The target was the ubiquitin-conjugating enzyme spm2 from Schizosaccharomyces pombe.

Target sequence: MAKVPRNFKLLEELEKGEKGLGESSCSYGLTNADDITLSDWNATILGPAHSVHENRIYSLKIHCDANYPDAPPIVTFVSRINLPGVDGETGKVNPHKIDCLRHWKREYSMETVLLDLKKEMASSSNRKLPQPPEGSTFF

Starting minibinder sequence: DVEEFFEEFARKFGFSPSAAREFREILRKAQNRGYTDPEFLIEIFIRFVLEKRRRKQGRERQSR

All structures and binding outcomes here were predicted by a model, and none was measured in an experiment.

Step 1 introduced F9Y/F15R/V49Y in the binder's helix 1, a loop and helix 3, respectively. The starting design, which served as the first template, could not be placed reliably on the target, so the old residues had no assignable contacts. The mutations were predicted to compromise affinity. The mutant's placement was also uncertain, leaving no contacts to explain the result, and the template was kept.

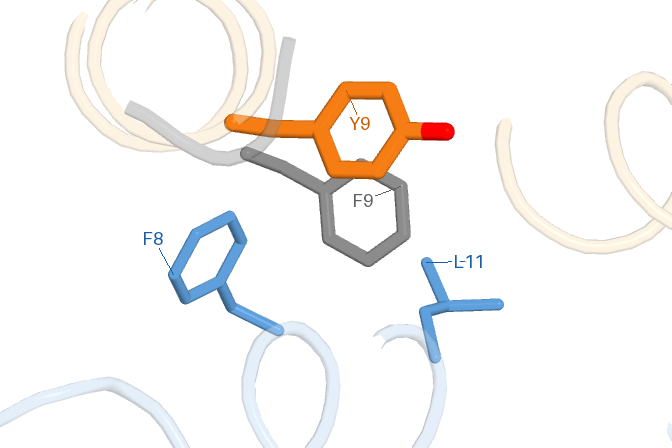
F9Y near target F8 and L11, with the old binder laid onto the new pose (old side chain gray, new one orange, target residues blue). Dashes in these pictures mark polar contacts in a single prediction; the text counts only contacts that most of the models share.

Step 2 made V49I/R54K in helix 3 of the same unplaced template. The mutant was expected to bind more avidly, and it became the template. The binder now had a defined position, with I49 against target L11 and K54 in a salt bridge with target D34. The extra carbon of isoleucine may have helped it reach the leucine, though neither mutation was tested alone.

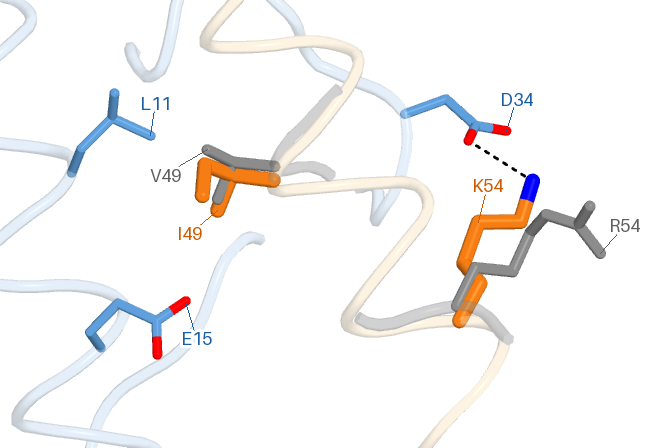
V49I/R54K with target L11, E15 and D34.

Step 3 tried F13H/R53M. In helix 1, F13 lay against target E12, E15 and K19, while R53 in helix 3 touched target L14 and paired with E18. These changes weakened predicted binding and were dropped. The binder lost its defined position, so the contacts could not show which was responsible.

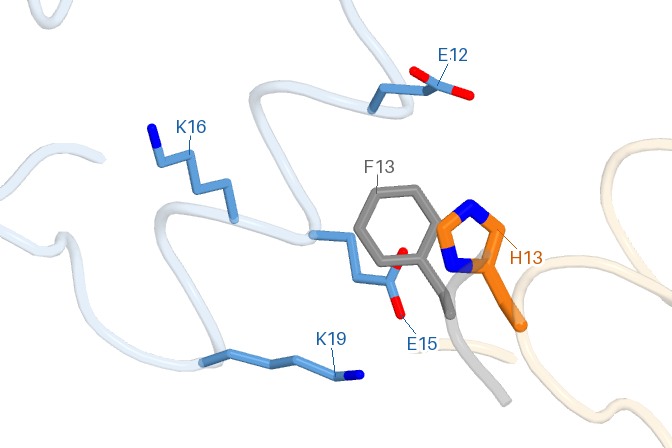
F13H with target E12, E15, K16 and K19.

Step 4 placed F45I/L50R in helix 3, where F45 rested on target F8 and L11, and L50 on target loop residues D34 and I36. Predicted binding deteriorated sharply versus the template, which was retained. No reliable complex emerged. Shrinking an aromatic side chain and putting a charge beside target I36 could each have disrupted hydrophobic packing.

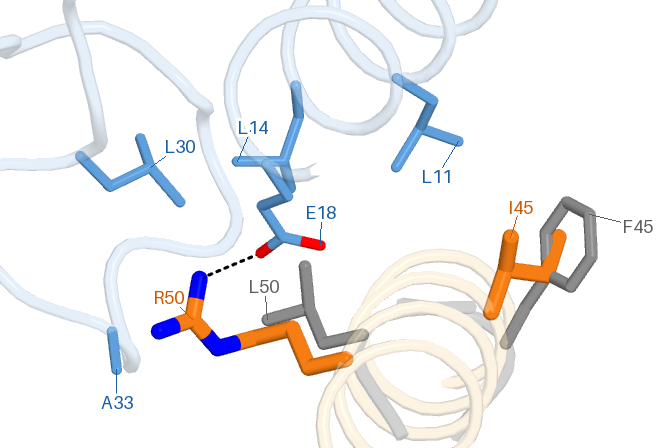
F45I/L50R with target L11, L14, E18, L30 and A33, the old binder laid onto the new pose.

Step 5 combined F5M/F15Y/R53M/K56R. Binder F5 in helix 1 touched target P5 and F8, and loop residue F15 had no consistent partner. R53 and K56 both formed salt bridges with target E18, with R53 also meeting L14. The mutations were predicted to boost affinity greatly, and all were carried forward.

M5 stayed on target F8, Y15 hydrogen-bonded to target E15, and M53 lay across target L14, E15 and E18. R56 bridged both glutamates, although it came near the positive charge of target K19. Elsewhere, binder L50 shifted from target D34 to L38, and I46 left target L11. Fuller engagement of E15 plausibly contributed, but the gain could not be assigned to one mutation.

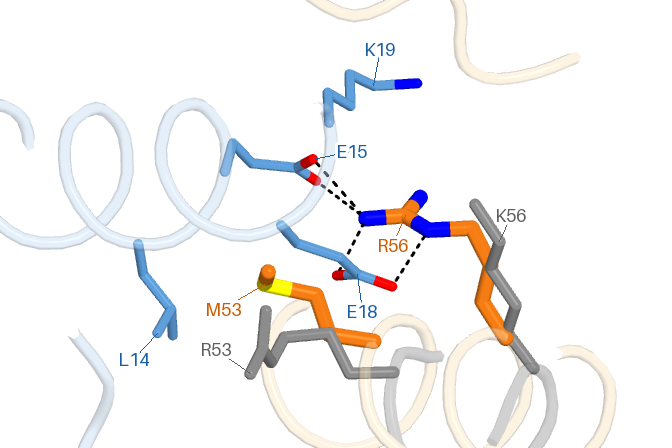
R53M/K56R with target L14, E15, E18 and K19.

Step 6 introduced M5Y/F45D/I46Q. M5 and F45 shared target F8, F45 also met target L11, and I46 in helix 3 sat among target N7, I36 and L38. The mutant was expected to bind far less avidly than the template and was discarded. It had no dependable placement. An aspartate facing F8 and L11 would be costly to bury, although the other changes may also have mattered.

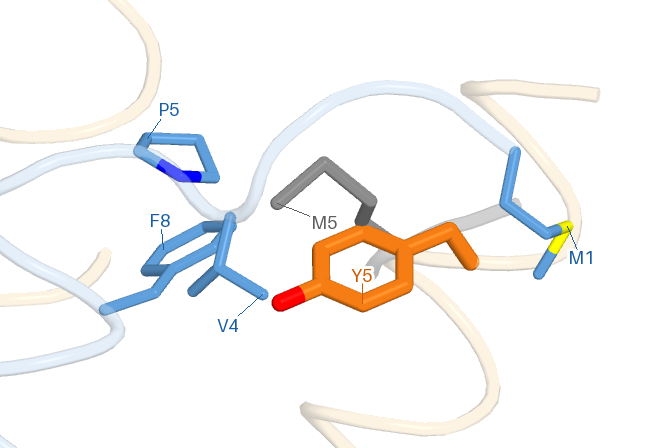
M5Y with target M1, V4, P5 and F8, the old binder laid onto the new pose.

Step 7 made E8A/F13Y/Q57R. Binder E8 leaned on target F8, and Q57 hydrogen-bonded to target E18. F13 covered target E12 and E15 and had a backbone hydrogen bond with K19. The changes left predicted binding about as it was, and the template stood. Y13 added a hydrogen bond to target E12 and R57 formed a salt bridge with E18, while A8 only grazed F8. Small gains and losses may have cancelled.

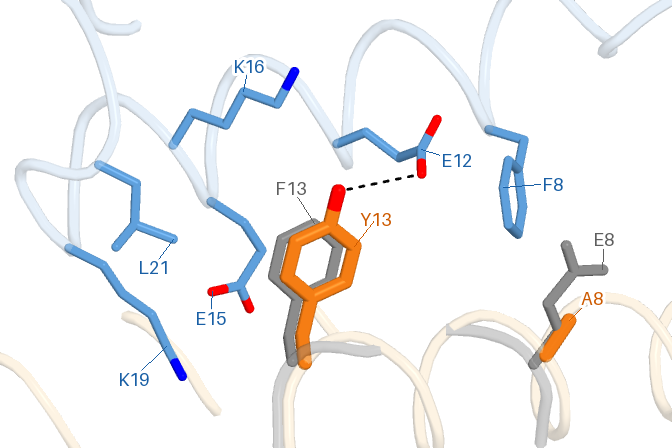
E8A/F13Y with target F8, E12, E15, K16, K19 and L21.

Step 8 tried I46L/R47Y/R56K in helix 3. I46 contacted target N7, I36 and L38, R47 lay on I36, and R56 paired with target E15 and E18. Predicted binding fell steeply versus the template, and the mutations were left behind. The mutant could not be positioned with confidence. A differently branched side chain and a new ring may have fitted poorly around target I36, or lysine may have spanned the glutamates less well than arginine.

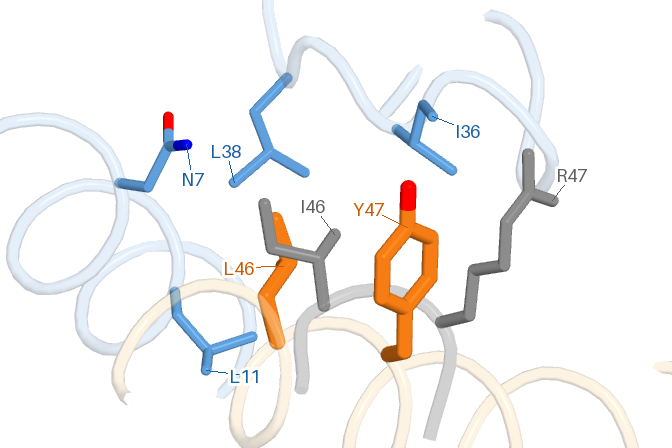
I46L/R47Y with target N7, L11, I36 and L38.

Step 9 paired F13H/L41H. F13 still covered target E12 and E15, whereas L41 in helix 3 made no lasting target contact. The mutations were predicted to compromise affinity and were not kept. H13 preserved the packing and hydrogen-bonded to target E12 and K19, H41 stayed off the target, and binder M53 lost touch with target E18. These contacts did not clearly explain the decline. Replacing L41 with a polar residue might have disturbed the binder's own fold.

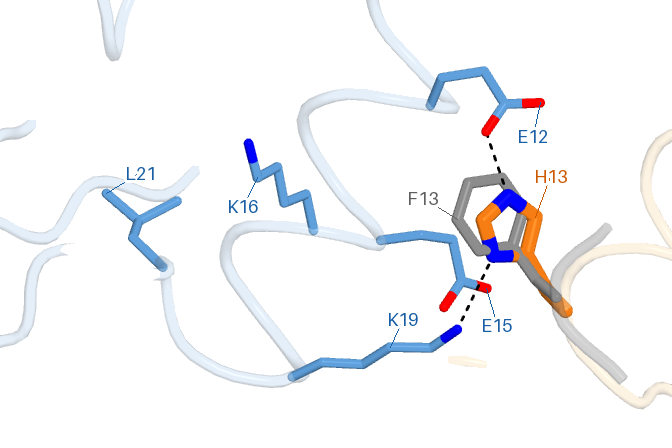
F13H with target E12, E15, K16, K19 and L21.

Step 10 put E8M/F9H in helix 1. Binder E8 touched target F8, and F9 spread over target F8, L11, E12 and E15. The mutant was expected to bind slightly less avidly, so the template was unchanged. M8 still met target F8. H9 kept L11 and gained a hydrogen bond to E15 but gave up F8 and E12, suggesting that the larger, nonpolar ring covered this surface somewhat better.

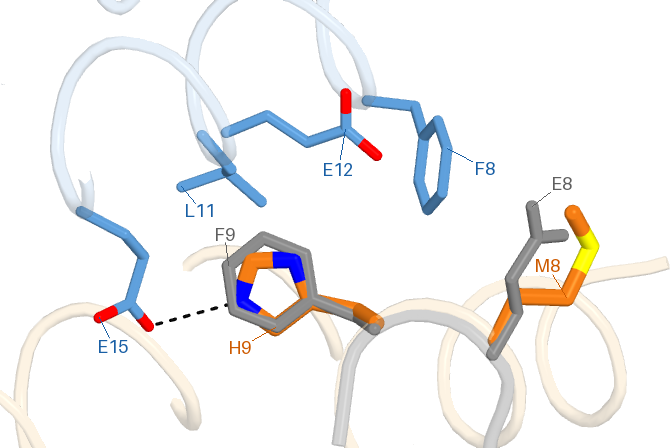
E8M/F9H with target F8, L11, E12 and E15.

Step 11 combined F13H/I46T/Q57R. In the template, F13 lay on target E12 and E15, I46 on target N7, I36 and L38, and Q57 on target E18. These changes strengthened predicted binding, and the mutant became the template.

H13 hydrogen-bonded to target E12 and K19, and R57 paired with E18. T46 kept I36 and L38, reached L11 and hydrogen-bonded to N7. Binder M5 and I42 also picked up target P5 and N7, respectively. Threonine branches like isoleucine but carries a hydroxyl, which may suit a site where an asparagine borders hydrophobic residues. The other two mutations had appeared earlier without a gain, making I46T a plausible contributor, though it was not isolated.

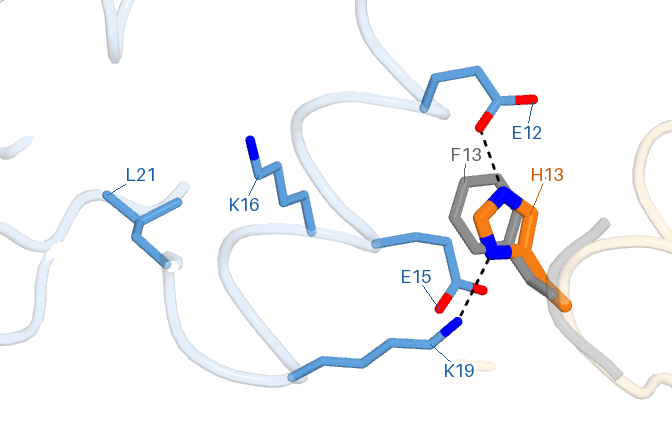
F13H with target E12, E15, K16, K19 and L21.

Step 12 introduced H13K/I42Q/L50I. H13 was hydrogen-bonded to target E12 and K19, I42 touched target N7, and L50 rested on target I36 and L38. Predicted binding deteriorated greatly versus the template, which stayed in place. With no trustworthy complex, the cause remained open. Lysine removed the ring at position 13, glutamine made position 42 polar, and isoleucine changed the shape presented to the target loop.

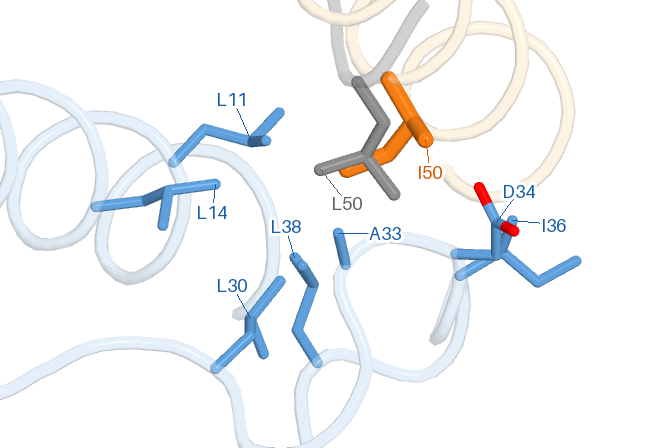
L50I with target L11, L14, L30, A33, D34, I36 and L38.

Step 13 made V2L/E39D/E43R/R55L, the first in helix 1 and the rest in helix 3. Only E43 had a regular target contact, with I36. The mutations were predicted to leave affinity essentially intact and were not adopted. R43 lost that contact, L2 just brushed target F8, and D39 and L55 found no partner. These positions probably tolerated change because they lay at or beyond the rim of the interface.

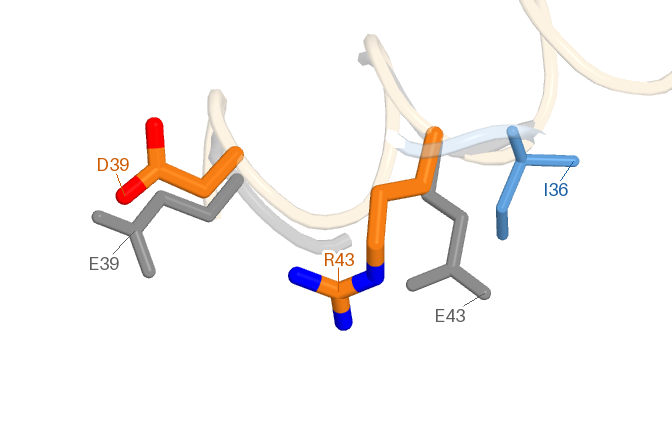
E39D/E43R with target I36.

Step 14 tried H13Y/M53R. H13 lay on target E12 and E15 with hydrogen bonds to E12 and K19, and M53 covered target L14, E15 and E18. The mutant was expected to bind slightly more avidly and became the template. Y13 kept the glutamate contacts but not the bond to K19. R53 stayed on target L14 and formed salt bridges with E15 and E18, while binder K54 and R57 lost theirs with target D34 and E18, respectively. That trade may explain why the gain was small.

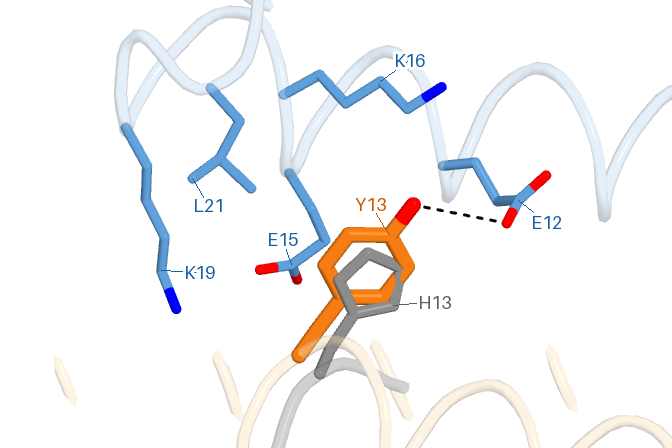
H13Y with target E12, E15, K16, K19 and L21.

Step 15 placed A10M/Y13H in helix 1. A10 had no stable target contact, and Y13 lay on target E12 and E15, hydrogen-bonding to E12. Predicted binding held roughly steady, and the template was kept. H13 reproduced the tyrosine's contacts and M10 stayed clear of the target, although binder I42 and L50 slipped off target N7 and I36. Either polar ring seemed able to serve here.

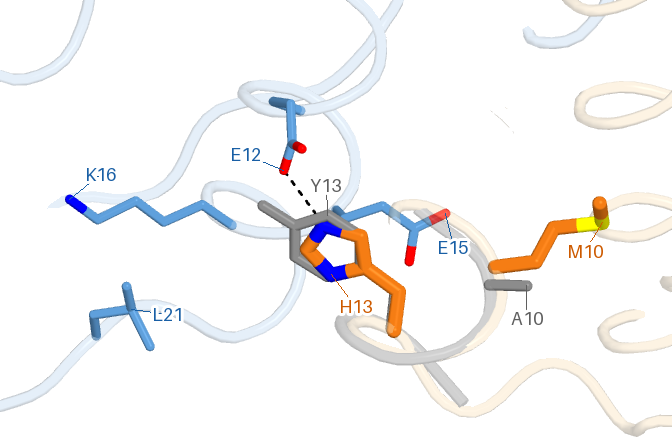
A10M/Y13H with target E12, E15, K16 and L21.

The best design overall came from step 14 and carried F5M/F13Y/F15Y/I46T/V49I/R54K/K56R/Q57R. It had a confidently modelled interface and was predicted to bind far better than the start.

Final sequence: DVEEMFEEFARKYGYSPSAAREFREILRKAQNRGYTDPEFLIEIFTRFILEKRKRRRGRERQSR

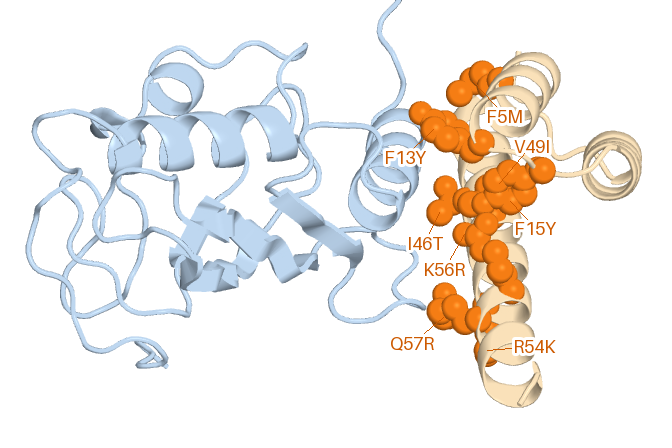
The final complex, with the target pale blue, the binder pale orange and side chains that differ from the start as orange spheres.

The predictions favored a binder that covered the hydrophobic face of the target helix, with M5, F9 and F45 on target F8, and F9, F45 and I49 on target L11. Beside that patch, they favored leucine at position 50 against target I36 and L38, and a small, branched hydrogen-bonding residue, T46, next to target N7.

The target's acidic residues were best matched by polar rings and positive charges. Tyrosine or histidine at binder position 13 met E12, Y15 met E15, and R53 bridged E15 and E18 while lying on L14, where methionine also served. R57 ended up paired with target D34.

The largest predicted losses came with mutation sets that removed the F45 ring, put a charge or glutamine into the hydrophobic face of helix 3, or swapped leucine and isoleucine at position 46 or 50. Because those mutations came in groups, the predictions argued against the combinations more firmly than against any single change.